Student: The target is a DUF1203 domain-containing protein, with this sequence: MTTYHAHPIPPTALKELRSTDDGGRRTVPLTDEEGGSPLRCCLRRSAPGERIALVTYAPLRRWAAENGVDPGAYDEQGPVFIHAEECGGPQPDGLPFANAHRTLRRYSADGRILGGTLVDAPDDAAFHNAFDDPAVALVHVRAVEYGCFLYEVRRG

The starting binder is: GRIIRLNFGFPITVDLDELMANSPNGPIGDFYVMKVGDYYLSFVFSDKDPDKVFVVLRDKKTKKKKSKIVDLKEVENQ

Predicted structure:
């Protein structure tokens, strides 16, 4: 059985996002008094008192640039939480944010949206089903409450 | 448009087609959100099940959530 891995925002992108986000705005750190914010740098929820930032992030734009393709009008950006400072990154202990319904949005190798499927949980079976279509190169896992990006999964 | 009538302990009526027409959300039309008092109400579509919509009500203060699946074949159209 294929094992899928969640890709956090990579360190090179995080360095940029901690100064200027993908919407062109200056990043402003804040203290997360309550905690529980879904952090995309390390794919866990923040503890109370952590220093975080809410930034605009364009995952498809960055993936497309990495792969030498142009997603055109399918490019989008949205709010994500990250640690304001360097962190230890994700722990290799399964698929993150897995205890809720998620949308799996599928993309082709050219960065075109192929569809979006609601799943009960983002588990290996759900990703296996998403990648059963050979046209799918990339999946974004998204929250259902506000449609925000959580992480990406690549064919693999 | 298609009229969705919900009861999460209080009644909510939504013209789904009007919401979708007036909302800038989602490049493929798979997600929509509106405010209802102190709540957010989200509508999530799935290409696997196009005749249904997953509806999530979230209390802004408590963060508590309730959800329902609505069968769009059974709703009124006005």
């Amino acid at each position: 059985m294929t094992t899928y891995h969640a890709h956090p925002i990579p360190p090179t992108a995080l360095k940029e996002l901690r100064s200027t986000d993908d919407g062109g705005r200056r990043t402003v750190p804040l203290t997360d008094e309550e905690g529980g914010s879904p952090l995309r740098c390390c794919l866990r929820r923040s503890a109370p008192g952590e220093r975080i930032a809410l930034v605009t992030y364009a995952p498809l734009r960055r993936w497309a640039a990495e792969n030498g393709v142009d997603p055109g009008a399918y490019d989008e950006q949205g709010p994500v939480f990250i640690h304001a400072e360097e962190c230890g990154g994700p722990q290799p202990d399964g698929l993150p944010f897995a205890n809720a319904h998620r949308t799996l949005r599928r993309y082709s190798a050219d960065g075109r949206i192929l569809g979006g499927t609601l799943v009960d949980a983002p588990d290996d079976a759900a990703f296996h089903n998403a990648f059963d279509d050979p046209a799918v190169a990339l999946v974004h896992v998204r929250a259902v409450e506000y449609g925000c990006f959580l992480y990406e999964v690549r064919r693999g | 448009g298609r009229i969705i009538r919900l009861n999460f302990g209080f009644p909510i009526t939504v013209d789904l087609d009007e919401l979708m027409a007036n909302s800038p959300n989602g490049p493929i039309g798979d997600f929509y959100v509106m405010k209802v008092g102190d709540y957010y109400l989200s509508f999530v579509f799935s290409d696997k099940d196009p005749d249904k919509v997953f509806v999530v009500l979230r209390d802004k203060k408590t963060k508590k959530k309730k959800s329902k699946i609505v069968d769009l074949k059974e709703v009124e159209n006005q």

Tutor: Every structure and effect on binding here is a computed estimate, not a measurement.

Student: What happens with the binder mutations F31H/S46D/V56W? F31 packs against target E145, Y146 and G147, S46 lies on target T117 and L118, and V56 grazes target V144.

Tutor: Predicted binding is far weaker, with no reliable placement for the binder. Histidine may be too polar or tryptophan too bulky, but the effects can't be separated.

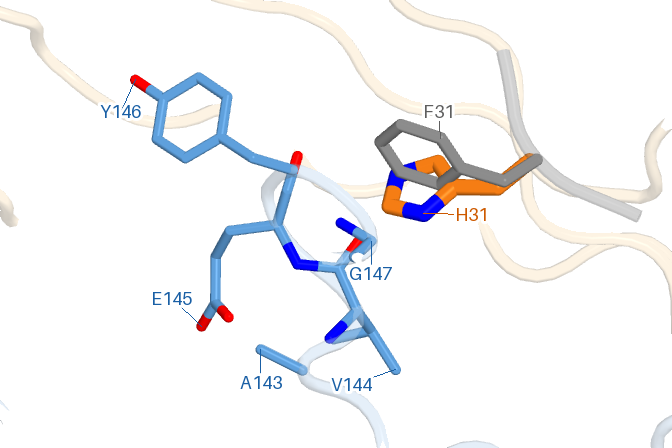
F31H overlaid on the earlier pose near target V144 to G147, with the old side chain gray, the new one orange and target residues blue. The close-ups each come from a single predicted structure, whose polar contacts are dashed; the description keeps to bonds found in a majority of the models.

Student: And S46A/K48R? Binder S46 hydrogen-bonds to the backbone of target L118, and neighboring K48 rests on target T117.

Tutor: This is expected to reduce affinity sharply, and the docking becomes uncertain. Alanine has no hydroxyl, so a lost hydrogen bond is one possible cause.

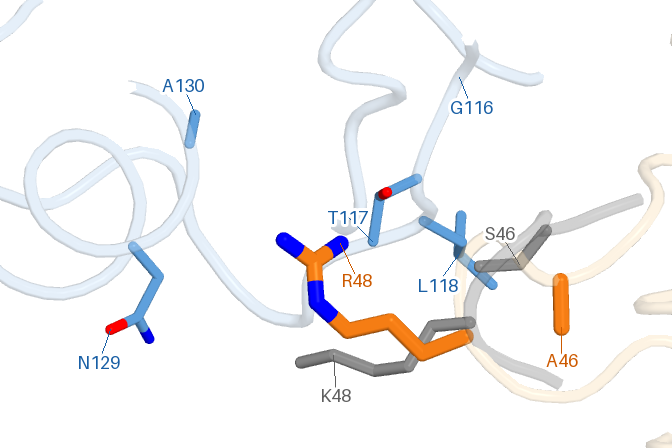
S46A/K48R overlaid on the earlier pose near target G116, T117 and L118.

Student: What about I28L/D47E? I28 touches target I113 and G115. D47 forms a salt bridge with target R106 and hydrogen bonds with G116 and T117.

Tutor: Predicted binding is much weaker, without a dependable pose. Glutamate keeps the charge, but its extra carbon might misalign that network. I28L could also contribute.

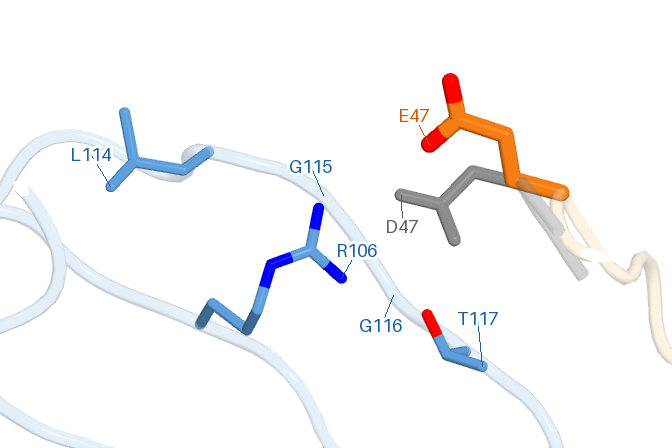
D47E overlaid on the earlier pose near target R106 and L114 to T117.

Student: How does S46D/R58I/I69F fare? S46 sits on target T117 and L118, R58 packs against target E145 and Y146, and I69 has no steady contact.

Tutor: It is expected to enhance affinity and becomes the running best. D46 and I58 keep their predecessors' contacts, while F69 reaches target L118. Covering that leucine with a ring plausibly helps, though no mutation is isolated. S46D alone now seems an unlikely explanation for the first variant's result.

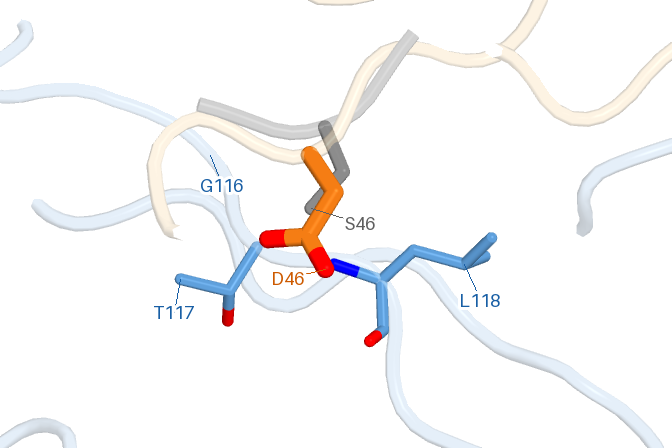
S46D beside target G116, T117 and L118.

Student: From there, what does I28M/F31L/F45I do? I28 rests on target I113, F31 covers target E145 to G147, and F45 brushes target G116 and L118.

Tutor: Predicted binding is weaker. M28 adds target E76 and R105, and I45 only skims G116. L31 touches target V144 and G147 but leaves E145 and Y146, while binder I58 also loses Y146. Binder S42 moves its hydrogen bond from the backbone of target E145 to V144. Leucine may cover this loop less well than a flat ring.

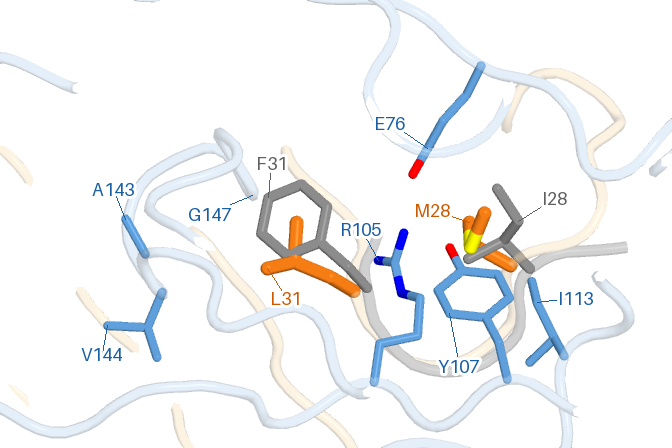
I28M/F31L with target E76, R105, I113, V144 and G147.

Student: And F31Y/V56L? F31 lies on that same target loop, and V56 is just within reach of target V144.

Tutor: Predicted binding is essentially unchanged, so the running best stays. Y31 keeps the ring's contacts and hydrogen-bonds to the backbone of target E145, while L56 packs against V144 and E145. Both seem tolerated, but the extra contacts bring no evident gain.

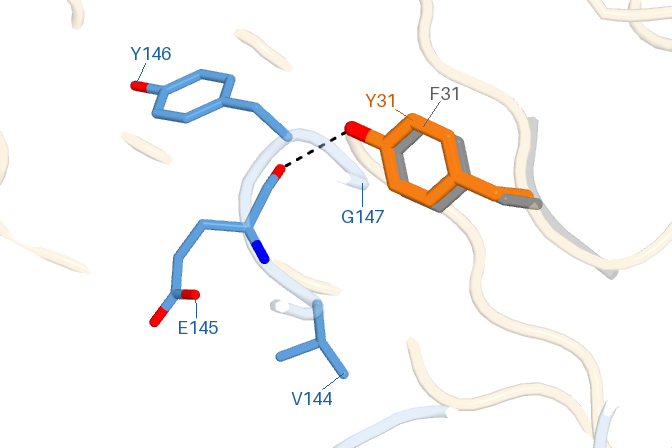
F31Y against target V144 to G147.

Student: What of D30E/V44T/F54Y? D30 pairs with target R105, V44 packs on target V144, and F54 lies against target H101 and L118.

Tutor: The variant is expected to reduce affinity. E30 keeps the salt bridge, T44 still meets target V144, and Y54 adds a hydrogen bond to target H101 and contact with V144. Burying hydroxyls on a greasy patch may cost more in lost water interactions than it returns.

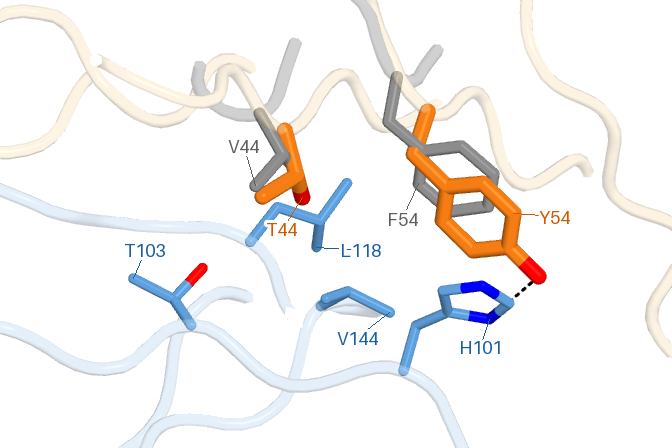
V44T/F54Y with target H101, T103, L118 and V144.

Student: How about F31M/F45Y? F31 spans target E145 to G147, and F45 only grazes target G116 and L118.

Tutor: Predicted binding comes out weaker. Y45 merely brushes target G116. M31, like leucine earlier, touches target V144 and G147 while giving up E145 and Y146. That repetition suggests position 31 wants an aromatic ring, although position 45 changes both times too.

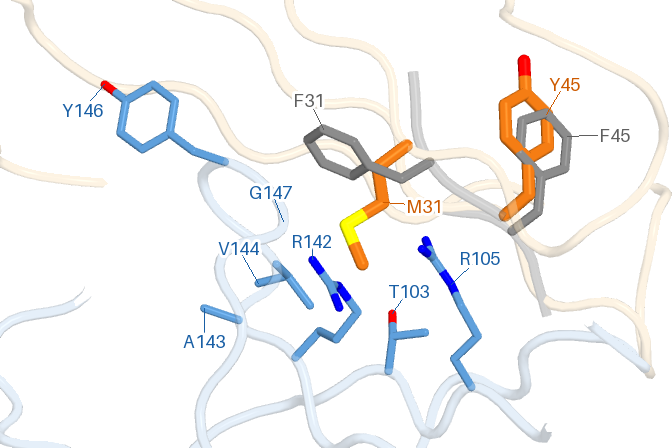
F31M/F45Y near target R105, V144, Y146 and G147.

Student: And D30E/F31Y/D46E? D30 pairs with target R105, F31 covers the target's E145 loop, and D46 hydrogen-bonds to the backbone of target L118.

Tutor: Affinity is expected to fall steeply, and no trustworthy pose emerges. E30 and Y31 each appear in variants that dock, so suspicion falls on the longer E46, or on the combination.

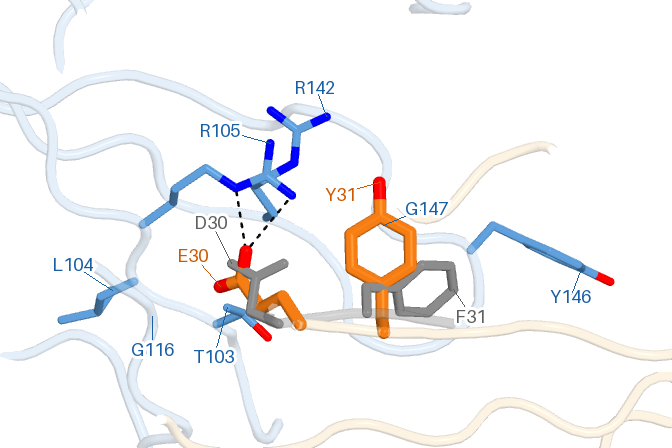
D30E/F31Y near target R105, Y146 and G147.

Student: What does V44L/D46S/K65L give? V44 meets target V144, D46 sits on target T117 and L118, and K65 forms a salt bridge with target E145.

Tutor: Far weaker predicted binding, with the binder's position unresolved. Serine at 46 docks in the starting design, so the likelier causes are crowding by L44 or the loss of lysine's positive charge.

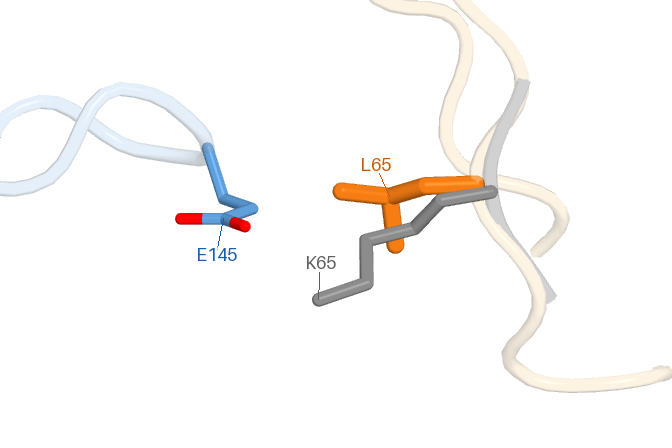
K65L overlaid on the earlier pose beside target E145.

Student: And V44Y/K48Q/F69L? The old residues pack against target V144, T117 and L118, respectively.

Tutor: This is expected to reduce affinity greatly, again without a credible pose. Tyrosine may not fit where valine sits, echoing V44L, but removing the ring at 69 or changing K48 could matter too.

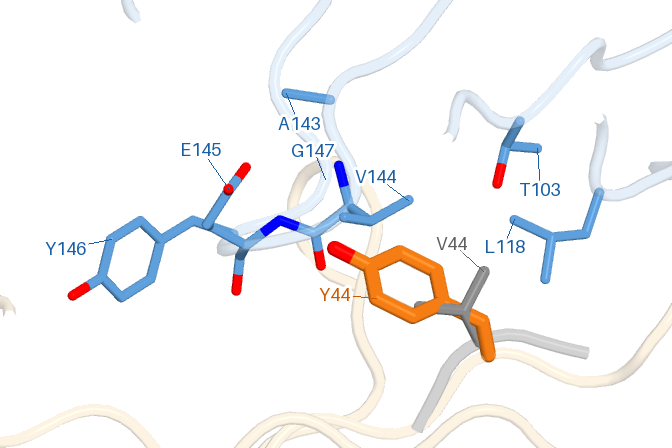
V44Y overlaid on the earlier pose near target T103, L118 and V144.

Student: What about P27F/D47S/F54Y? P27 skims target Y74, D47 binds target R106 and G116, and F54 packs on target H101 and L118.

Tutor: Predicted binding is weaker. F27 packs against target A73 and Y74, and Y54 again hydrogen-bonds to H101. S47 keeps the bonds to target G116, but its salt bridge to R106 becomes a hydrogen bond, and binder K48 leaves target T117. The missing charge may be responsible, though F54Y is shared with another weaker variant.

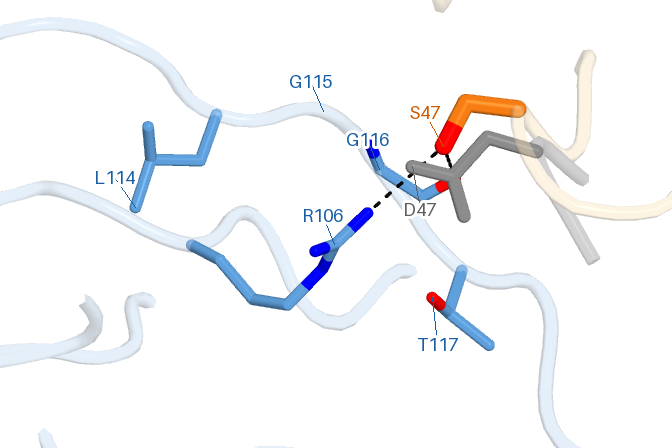
D47S beside target R106, G115, G116 and T117.

Student: And F31L/D47A? F31 covers target E145 to G147, while D47 holds target R106 and G116.

Tutor: Here predicted binding is far weaker. L31 again shifts to target V144 and G147. A47 loses the salt bridge and hydrogen bonds, and binder D46 loses its bond to target L118 and its contact with T117. The earlier F31L variant suffers less, which suggests D47 steadies its whole loop.

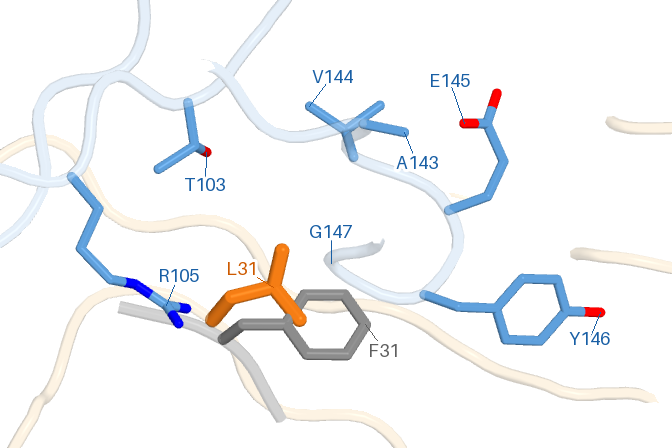
F31L near target V144 to G147.

Student: What happens with G26P/V33S? Neither binder residue has a steady contact with the target.

Tutor: The pair is expected to enhance affinity, making this the running best. P26 only brushes target A73, and S33 makes no steady contact, so contacts don't explain the gain. Proline might stiffen the binder's loop, but that is conjecture.

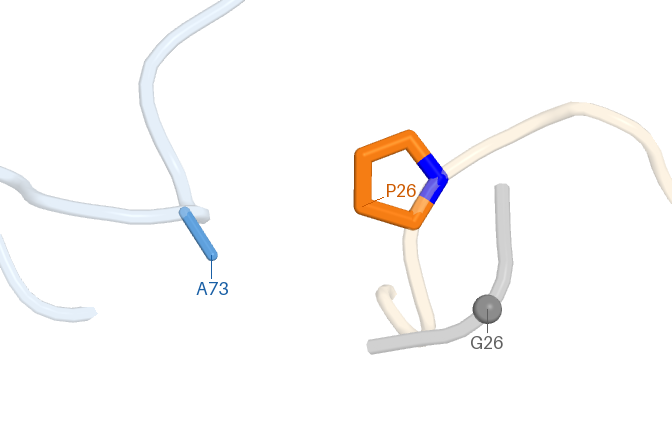
G26P near target A73.

Student: On that design, what does L19V/I28G/F54L do? L19 is in a helix without steady target contact, I28 packs on target R105 and I113, and F54 on target H101 and L118.

Tutor: Predicted binding stays about the same, and the running best stands. V19 remains off the interface, and G28 only grazes target I113, while binder P27 picks up target Y74 and I113. L54 keeps the old contacts and adds target V144, so a nonpolar side chain may suffice there.

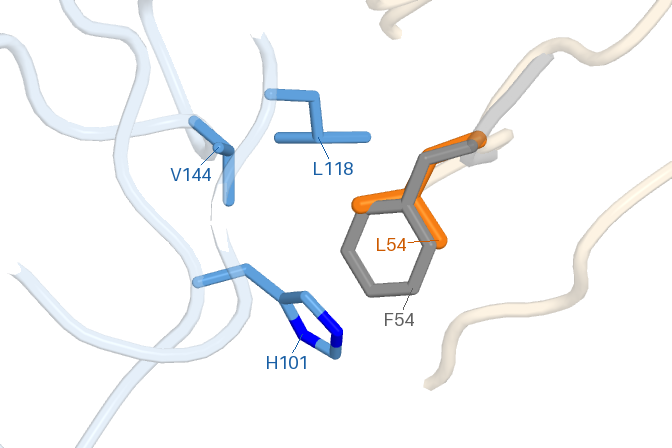
F54L with target H101, L118 and V144.

Student: And I28G/F54L alone, again replacing the residues on target R105 and I113 and on H101 and L118?

Tutor: Affinity is expected to hold level, and G28 and L54 make the same contacts as with L19V. That mutation therefore seems to matter little. These two may each be harmless, or they may offset one another.

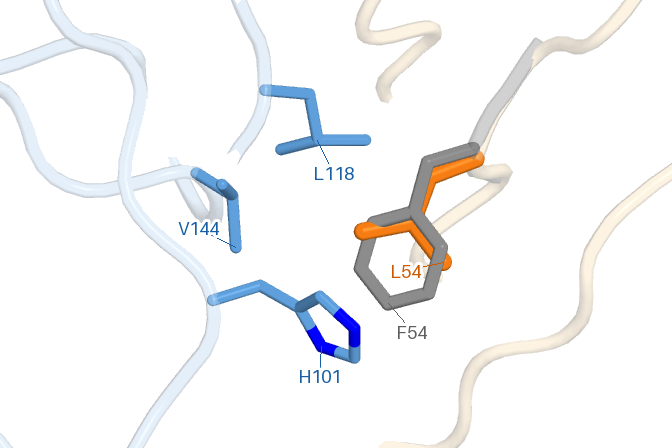
F54L against target H101, L118 and V144.

Student: Which design is best overall?

Tutor: The one carrying G26P/V33S/S46D/R58I/I69F. Its predicted binding is far stronger than the starting design's, and its interface is modelled with confidence. Its sequence is: GRIIRLNFGFPITVDLDELMANSPNPPIGDFYSMKVGDYYLSFVFDDKDPDKVFVVLIDKKTKKKKSKFVDLKEVENQ

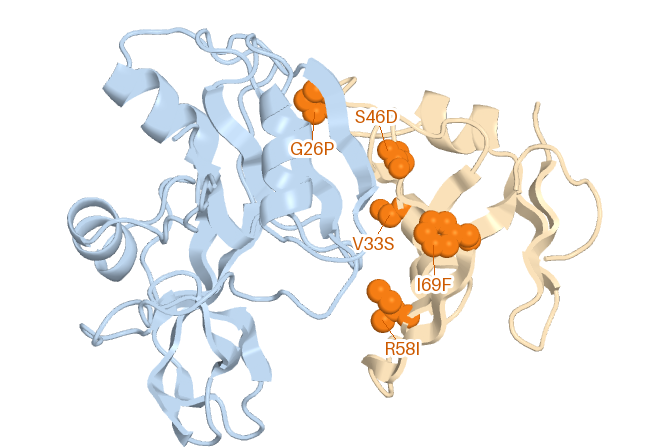
The final complex, with the target pale blue, the binder pale orange and side chains that differ from the start as orange spheres.

Student: So what does this target want from a binder?

Tutor: Most mutations come in groups, so the lessons are inferences. The predictions favor aspartate at binder position 47, pairing with target R106 and bonding to G116, and a short polar residue at 46, bonding to the backbone of target L118. Binder D30 and K65 complement the charges of target R105 and E145.

Along target V144 to G147, they favor phenylalanine or tyrosine at binder position 31 and a compact valine at 44, supported by Y40, I58 and the hydrogen bond from S42. Over target H101 and L118, they favor nonpolar cover from phenylalanine or leucine at 54 and phenylalanine at 69. Proline at 26 with serine at 33 is favored too, for unclear reasons.

They argue against lengthening 46 or 47, removing the charge at 47 or 65, putting histidine or an aliphatic chain at 31, enlarging 44, and adding hydroxyls at 44 or 54.